Biochemist: The target is a DNA glycosylase from Actinomycetes, possibly one domain of the full protein, and the binder is a nanobody. Residues are numbered sequentially along each chain shown.
Target sequence: MRDRITDPCRLLVVGINPGRLSYAHDAPFAHPGNRFWPAFERAGITPYRVDATGGISEEDAAMLAELGIGFTNFVDRMTPRAADLKREELVAGGERVRVCVEKHKPRAVMVVGIGAYRDAYRKPGATRGLQPELLAGVPVWVVGNPSGLNAHETVDTLAESYREVWEASVGK
Starting nanobody, the first reference: DVQLQASGGGSVQAGGSLRLSCVASQNISSFLFMGWYRQVPGSQRERVALIGKYHDFYAGSVEGRFTISRDNAKNSIYLQMNNLKPEDSAVYYCRAKKKTSYWGQGTQVTVSS

Folding the sequences together gives this model.
Amino acid sequence: MRDRITDPCRLLVVGINPGRLSYAHDAPFAHPGNRFWPAFERAGITPYRVDATGGISEEDAAMLAELGIGFTNFVDRMTPRAADLKREELVAGGERVRVCVEKHKPRAVMVVGIGAYRDAYRKPGATRGLQPELLAGVPVWVVGNPSGLNAHETVDTLAESYREVWEASVGK
Amino acid sequence: DVQLQASGGGSVQAGGSLRLSCVASQNISSFLFMGWYRQVPGSQRERVALIGKYHDFYAGSVEGRFTISRDNAKNSIYLQMNNLKPEDSAVYYCRAKKKTSYWGQGTQVTVSS
């Protein structure tokens, strides 16, 4: 699945890797049970819920680009589950994302999954929220995994996290 | 089948204001979003402003000058256009989105220098 980043980039969303549907449709968070797009709407980032189940339309892609929202993953390789990834792939992905952040200089980075963040940057003690270390000079937030299978999040709890990051990325 | 009726276009001098209205034939709270688009001859239709369930979106070229609003009781949306510029001249279309999109007939806005 390709990166979706245009300059200027205000918020770079970093996923773990594409799932089956995201890979098939070249679209982030494409599974209909994924809470990402509903939470993005509830947070007030997009004016409506983007429908990614069959891919991102040109109109939706243009809106996301105009808002300055970019998408990348730690790992390009599709797996049915993030648990199928090897740790060394996430470590290599962490460096790739660091280079990406250095190039595009987003105002904020939002990593969608604490486990992947811990592995990618070798920070086993990291917790959710704003991270103490910058990534290539850019502040990083770690938020919960938006998978519909994640029992520890709801659309509302994700939206509160996303709103915090978004408000930090669009100004003081 | 949804019908949208746009009105409120007209001619104004630069710096002036206009208010567009769009009335839907059904309850507008059921739409994913509604909004305004505009088109000049020879160009593609461009997004101007959207009003969603929680938040609004504005194209950068109109932000701070245009305000979209909604009146559910009248099944209507509005576009308040302030500090109009000649480049705002276009045919303005309202849109409502459910599974598919419904479009109103356009209303012409002409801004003279």

Structural biologist: Every structure and binding outcome discussed here was computed by a structure prediction model, not measured.

Biochemist: The first candidate carries Lys53His, in the nanobody's CDR2. With this substitution, is predicted binding to the target tightened or loosened?

Structural biologist: Seemingly neither, so the reference stays as it is. Lys53 only grazes the target's Glu41 and Pro47, and His53 does the same. A lysine near a glutamate might suggest a charge attraction, but the modelled contact is slight, which probably explains why replacing it costs so little.

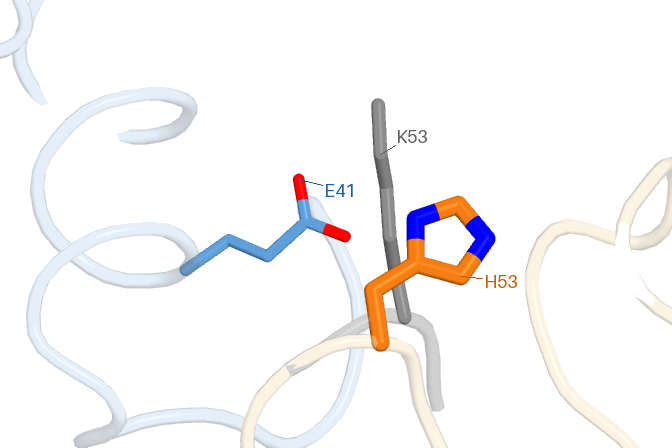
Close-up of Lys53His, with the old side chain in gray, the new one in orange and the target's Glu41 in blue. Dashes in these pictures mark polar contacts in a single prediction; only those that persist from model to model count as bonds in the text.

Biochemist: The next candidate combines two CDR2 substitutions, Gly52Ile and Asp56Tyr. Is predicted binding preserved, improved or reduced?

Structural biologist: Reduced, and by a large margin, so neither is kept. In the reference, Gly52 and Asp56 each make only slight contact with the target's Pro47. With both replaced, the model no longer settles on a trustworthy placement, so there are no new contacts to read. Both new side chains are much bulkier, and crowding is a plausible cause, but the pair can't tell us which one is responsible.

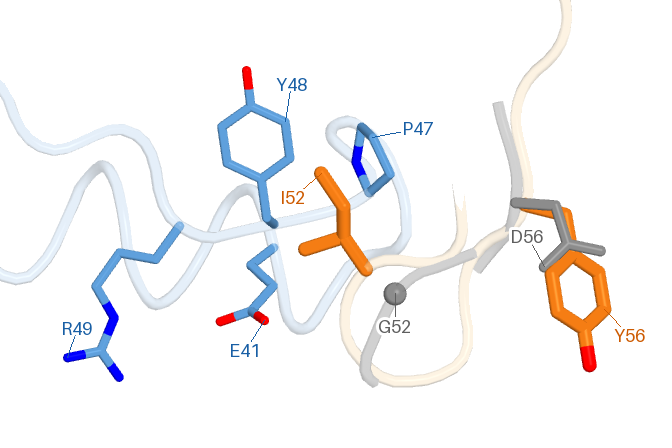
Close-up of Gly52Ile and Asp56Tyr laid onto the earlier design's pose, with the target's Glu41, Pro47, Tyr48 and Arg49.

Biochemist: Now Phe31Met in CDR1 together with Asp56Thr in CDR2. Does this candidate leave predicted binding intact?

Structural biologist: Yes, and it improves it, so both substitutions are carried forward. The contacts don't say why. Residue 31 has no lasting contact with the target as either phenylalanine or methionine, and residue 56 stays at the edge of Pro47 as either aspartate or threonine. The gain belongs to the pair, since neither substitution is tested alone.

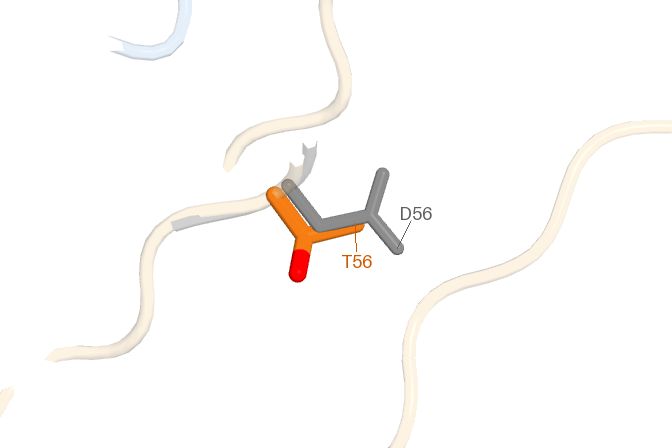
Close-up of Asp56Thr, where no target residue is close enough to be drawn.

Biochemist: With Met31 and Thr56 in the reference, the next candidate is Phe57Ile, in CDR2. Does it affect how the nanobody is predicted to bind?

Structural biologist: It seems to: predicted binding weakens, and Phe57 stays. That phenylalanine lies against the target's Pro47, Met63, Glu66 and Leu67, whereas Ile57 keeps only Pro47. The nanobody's Arg47 also loses its salt bridge with the target's Glu59. Isoleucine is probably too short to cover the same nonpolar patch.

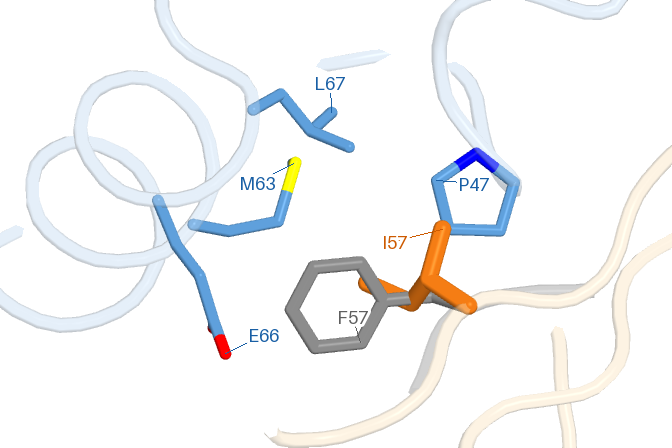
Close-up of Phe57Ile with the target's Pro47, Met63, Glu66 and Leu67.

Biochemist: At the same position, consider Phe57Met. Is this candidate predicted to be stickier to the target?

Structural biologist: Yes, stickier, and Met57 joins the reference. It touches all four residues that Phe57 did: Pro47, Met63, Glu66 and Leu67. Methionine is long and nonpolar, which likely lets it span the patch where isoleucine fell short. Why it should beat phenylalanine is less clear, because three contacts disappear elsewhere: hydrogen bonds from Tyr37 to Glu59 and from the backbone of Gly60 to Glu66, and the salt bridge between Arg47 and Glu59.

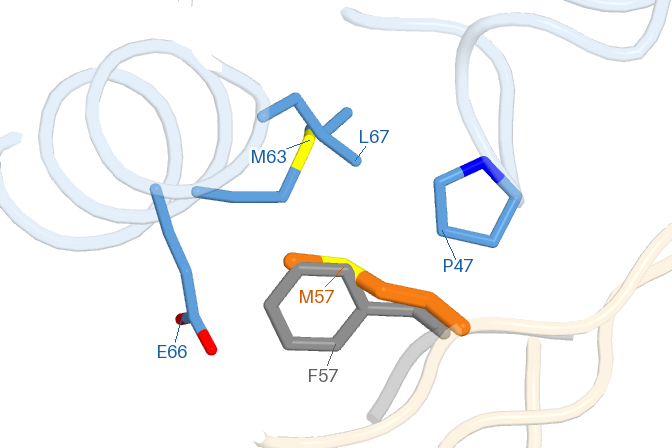
Close-up of Phe57Met with the target's Pro47, Met63, Glu66 and Leu67.

Biochemist: The next candidate pairs Leu32Tyr in CDR1 with Tyr54Ile in CDR2. Is predicted binding tightened or loosened?

Structural biologist: Loosened, and severely, so the reference is unchanged. Before the change, Leu32 rests on the target's Tyr48, while Tyr54 covers Glu41 and Arg42 and hydrogen-bonds to Arg42. Afterward the model offers no reliable placement for either new residue. Isoleucine can't make a side-chain hydrogen bond, so losing the one to Arg42 may contribute, but the two effects can't be separated.

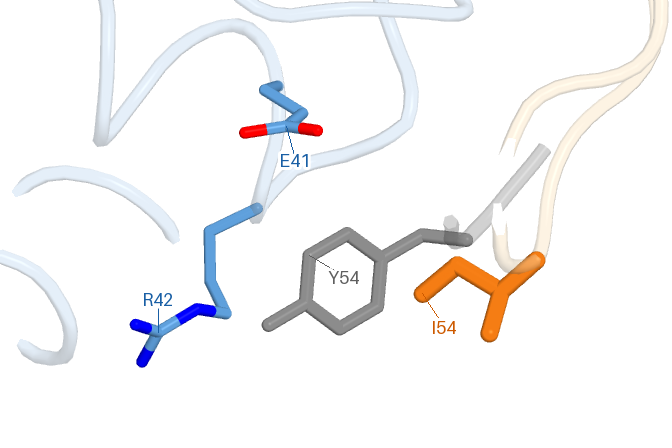
Close-up of Tyr54Ile with the target's Glu41 and Arg42.

Biochemist: Here is a single substitution at position 32, Leu32Phe. Is predicted binding preserved, improved or reduced?

Structural biologist: Reduced, again by a lot, and Leu32 remains. Phe32 makes only a glancing contact with Tyr48, where Leu32 sat firmly against it. His55 also gives up its packing on the target's Ala43. A hydrogen bond from Tyr37 to Glu59 appears, but evidently doesn't compensate. The larger aromatic ring probably fits this spot less well than leucine does.

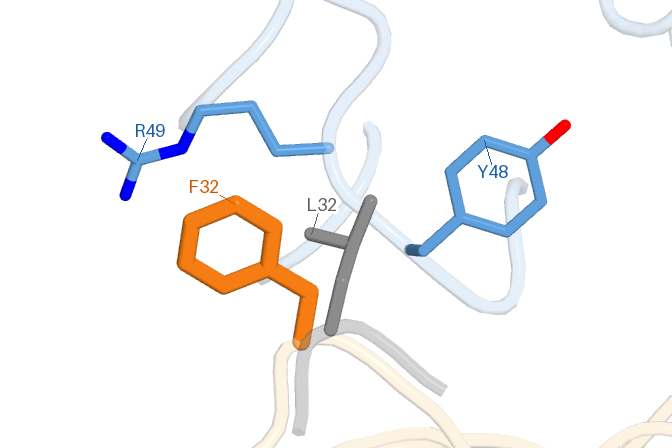
Close-up of Leu32Phe with the target's Tyr48 and Arg49.

Biochemist: Next come Phe33Glu in CDR1 and Ala59Ile in CDR2, together. Does the candidate leave predicted binding intact?

Structural biologist: No, it impairs it badly, and neither substitution is adopted. Phe33 packs against the target's Tyr48, and Ala59 lightly touches Glu66. With both changed, no dependable pose emerges. Putting a negative charge where an aromatic ring met Tyr48 is a likely problem, though the bulkier Ile59 could share the blame.

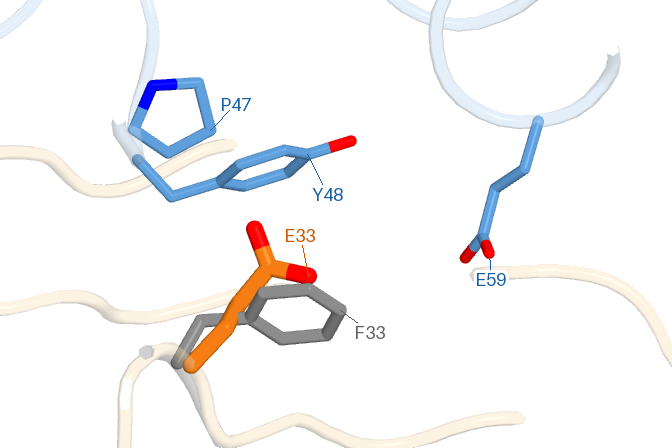
Close-up of Phe33Glu laid onto the earlier design's pose, with the target's Pro47, Tyr48 and Glu59.

Biochemist: The next candidate is Thr100Asp, in CDR3. Does it affect how the nanobody is predicted to bind?

Structural biologist: It doesn't appear to, and the reference keeps Thr100. Neither threonine nor aspartate makes a lasting contact with the target here, which fits the flat result. The one change listed is at a distance: His55 no longer packs on Ala43.

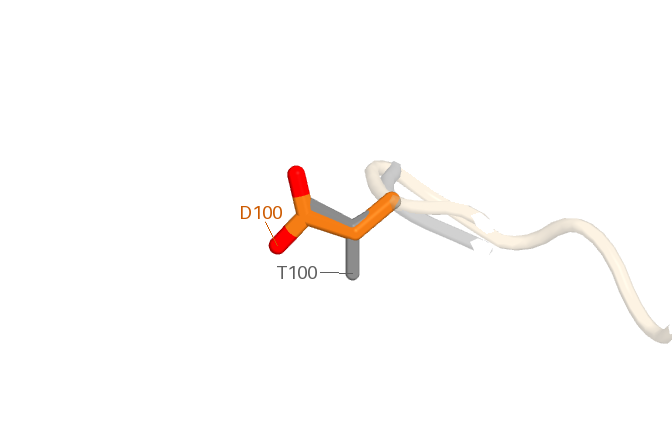
Close-up of Thr100Asp, where no target residue is close enough to be drawn.

Biochemist: Back in CDR2, the candidate is Leu50Phe. Is it predicted to be stickier to the target?

Structural biologist: No, far less sticky, so Leu50 stays. Leu50 nestles against the target's Pro47 and Tyr48. With phenylalanine there, the model can't place the interface with confidence. The extra bulk may be more than this contact can accommodate.

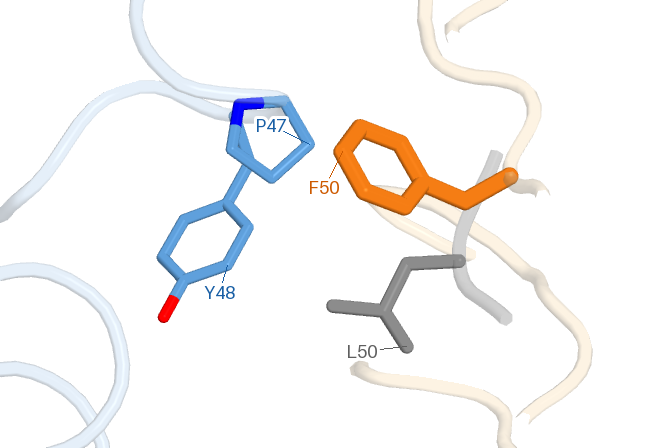
Close-up of Leu50Phe with the target's Pro47 and Tyr48.

Biochemist: Now His55Ser, also in CDR2. Is predicted binding tightened or loosened?

Structural biologist: Tightened, by a wide margin, and Ser55 enters the reference. His55 packs on the target's Ala43 and Gly44, and its side chain hydrogen-bonds to the backbone of Gly44. Ser55 keeps that hydrogen bond and the packing on Gly44 but lets go of Ala43. A small polar side chain may simply suit this tight spot better, although the contacts alone don't account for so large a gain.

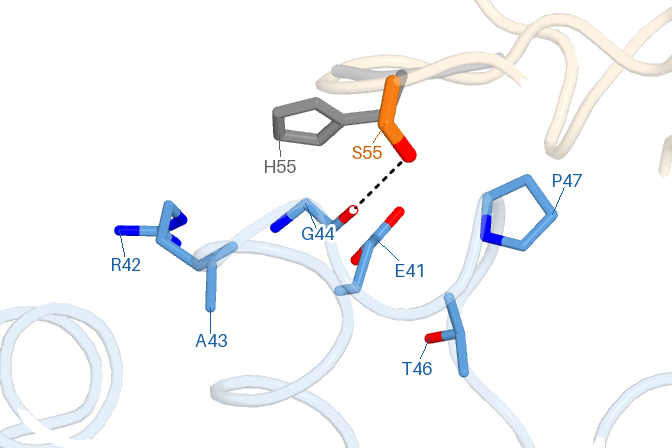
Close-up of His55Ser with the target's Glu41, Arg42, Ala43, Gly44, Thr46 and Pro47.

Biochemist: On that updated reference, the candidate is Phe33Thr, in CDR1. Is predicted binding preserved, improved or reduced?

Structural biologist: Reduced, so Phe33 is retained. Both residues pack on the target's Tyr48, so the contact survives in name. Threonine is smaller and not aromatic, and it probably offers Tyr48 a poorer surface.

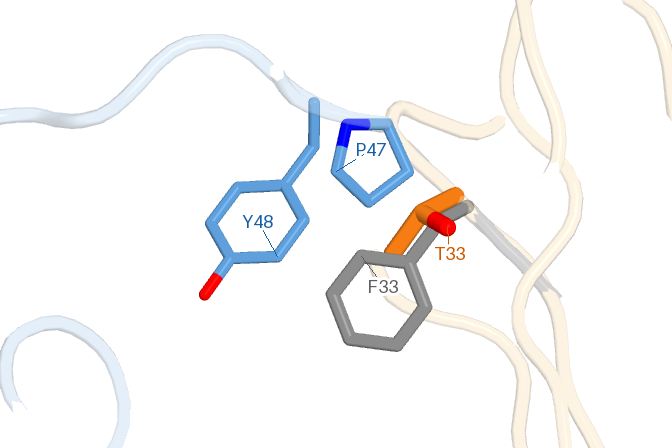
Close-up of Phe33Thr with the target's Pro47 and Tyr48.

Biochemist: The next candidate joins Gly52Ala and Ser55Gly, both in CDR2. Does it leave predicted binding intact?

Structural biologist: No, it impairs it severely, and the reference stands. Gly52 only skims Pro47, while Ser55 hydrogen-bonds to the backbone of Gly44 and packs on that residue. The model finds no confident arrangement for the double change. Glycine has no side chain with which to make Ser55's hydrogen bond, a plausible part of the loss, but Gly52Ala may matter too.

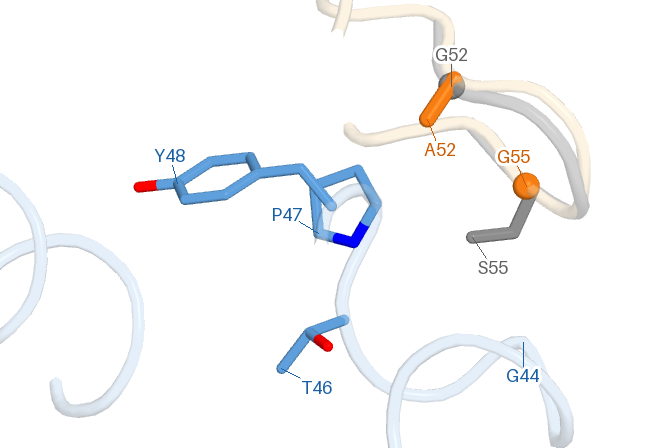
Close-up of Ser55Gly and Gly52Ala laid onto the earlier design's pose, with the target's Gly44, Thr46, Pro47 and Tyr48.

Biochemist: At position 33 again, the substitution is Phe33Leu. Does it affect how the nanobody is predicted to bind?

Structural biologist: It seems to: predicted binding weakens greatly, and Phe33 stays. Leu33 still packs on Tyr48, but its neighbor Leu32 loses its own packing there. Leucine is nonpolar yet lacks an aromatic ring, so the ring itself may be what Tyr48 favors at this position.

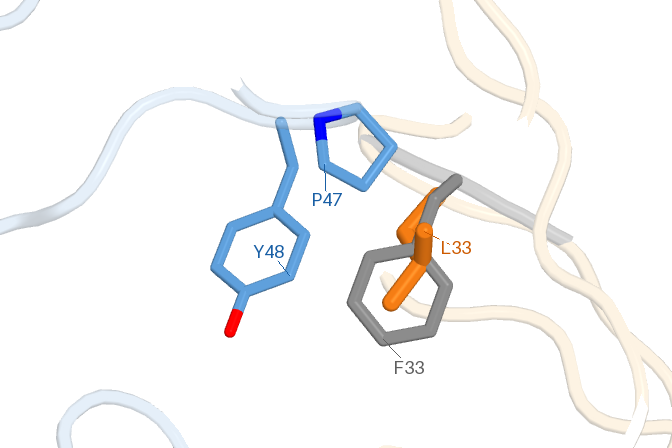
Close-up of Phe33Leu with the target's Pro47 and Tyr48.

Biochemist: And Ala59Gly, in CDR2: is this candidate predicted to be stickier?

Structural biologist: No, about equally sticky, so Ala59 is kept. Alanine and glycine both make only faint contact with the target's Glu66. Removing so small a side chain from the margin of the interface would be expected to change little.

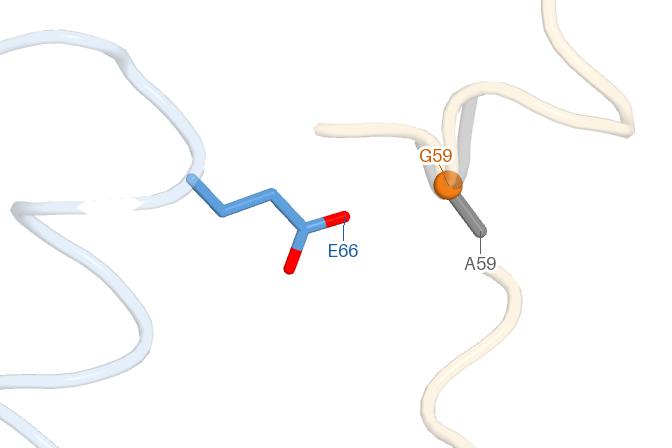
Close-up of Ala59Gly with the target's Glu66.

Biochemist: Which design finishes as the overall best?

Structural biologist: The one carrying Phe31Met, Asp56Thr, Phe57Met and His55Ser. It is predicted to bind far better than the starting nanobody, with a confidently modelled interface.
Final nanobody sequence: DVQLQASGGGSVQAGGSLRLSCVASQNISSMLFMGWYRQVPGSQRERVALIGKYSTMYAGSVEGRFTISRDNAKNSIYLQMNNLKPEDSAVYYCRAKKKTSYWGQGTQVTVSS

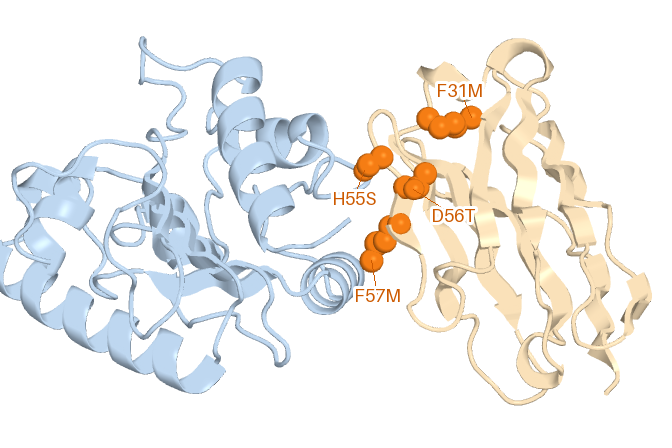
The whole final complex, with the target in pale blue, the binder in pale orange and the side chains that differ from the start as orange spheres.

Biochemist: What does this target want from a binder?

Structural biologist: The predictions favor a nonpolar cluster around the target's Tyr48: leucine at 32 and 50, phenylalanine at 33. Phenylalanine at 32 or 50 is heavily penalized, and position 33 tolerates neither threonine nor leucine well. Position 57 wants a long nonpolar side chain reaching across Pro47, Met63, Glu66 and Leu67. Methionine does best, and isoleucine falls short.

Position 55 favors a small side chain that can still hydrogen-bond to the backbone of Gly44, as serine does. Tyr54 looks valuable for its contacts with Glu41 and Arg42, but it is replaced only alongside Leu32. Arg47 and Arg95 form salt bridges with the target's Glu66 and Glu59 in the final model. Neither is ever varied, so their importance is inferred from contacts alone.

Gly52 is best left alone, with the caution that both of its replacements come paired with another change. Positions 53, 59 and 100 accept the single substitutions tried, with no predicted gain. The main things to avoid are extra bulk at 32 and 50, loss of the ring at 33, and too short a side chain at 57.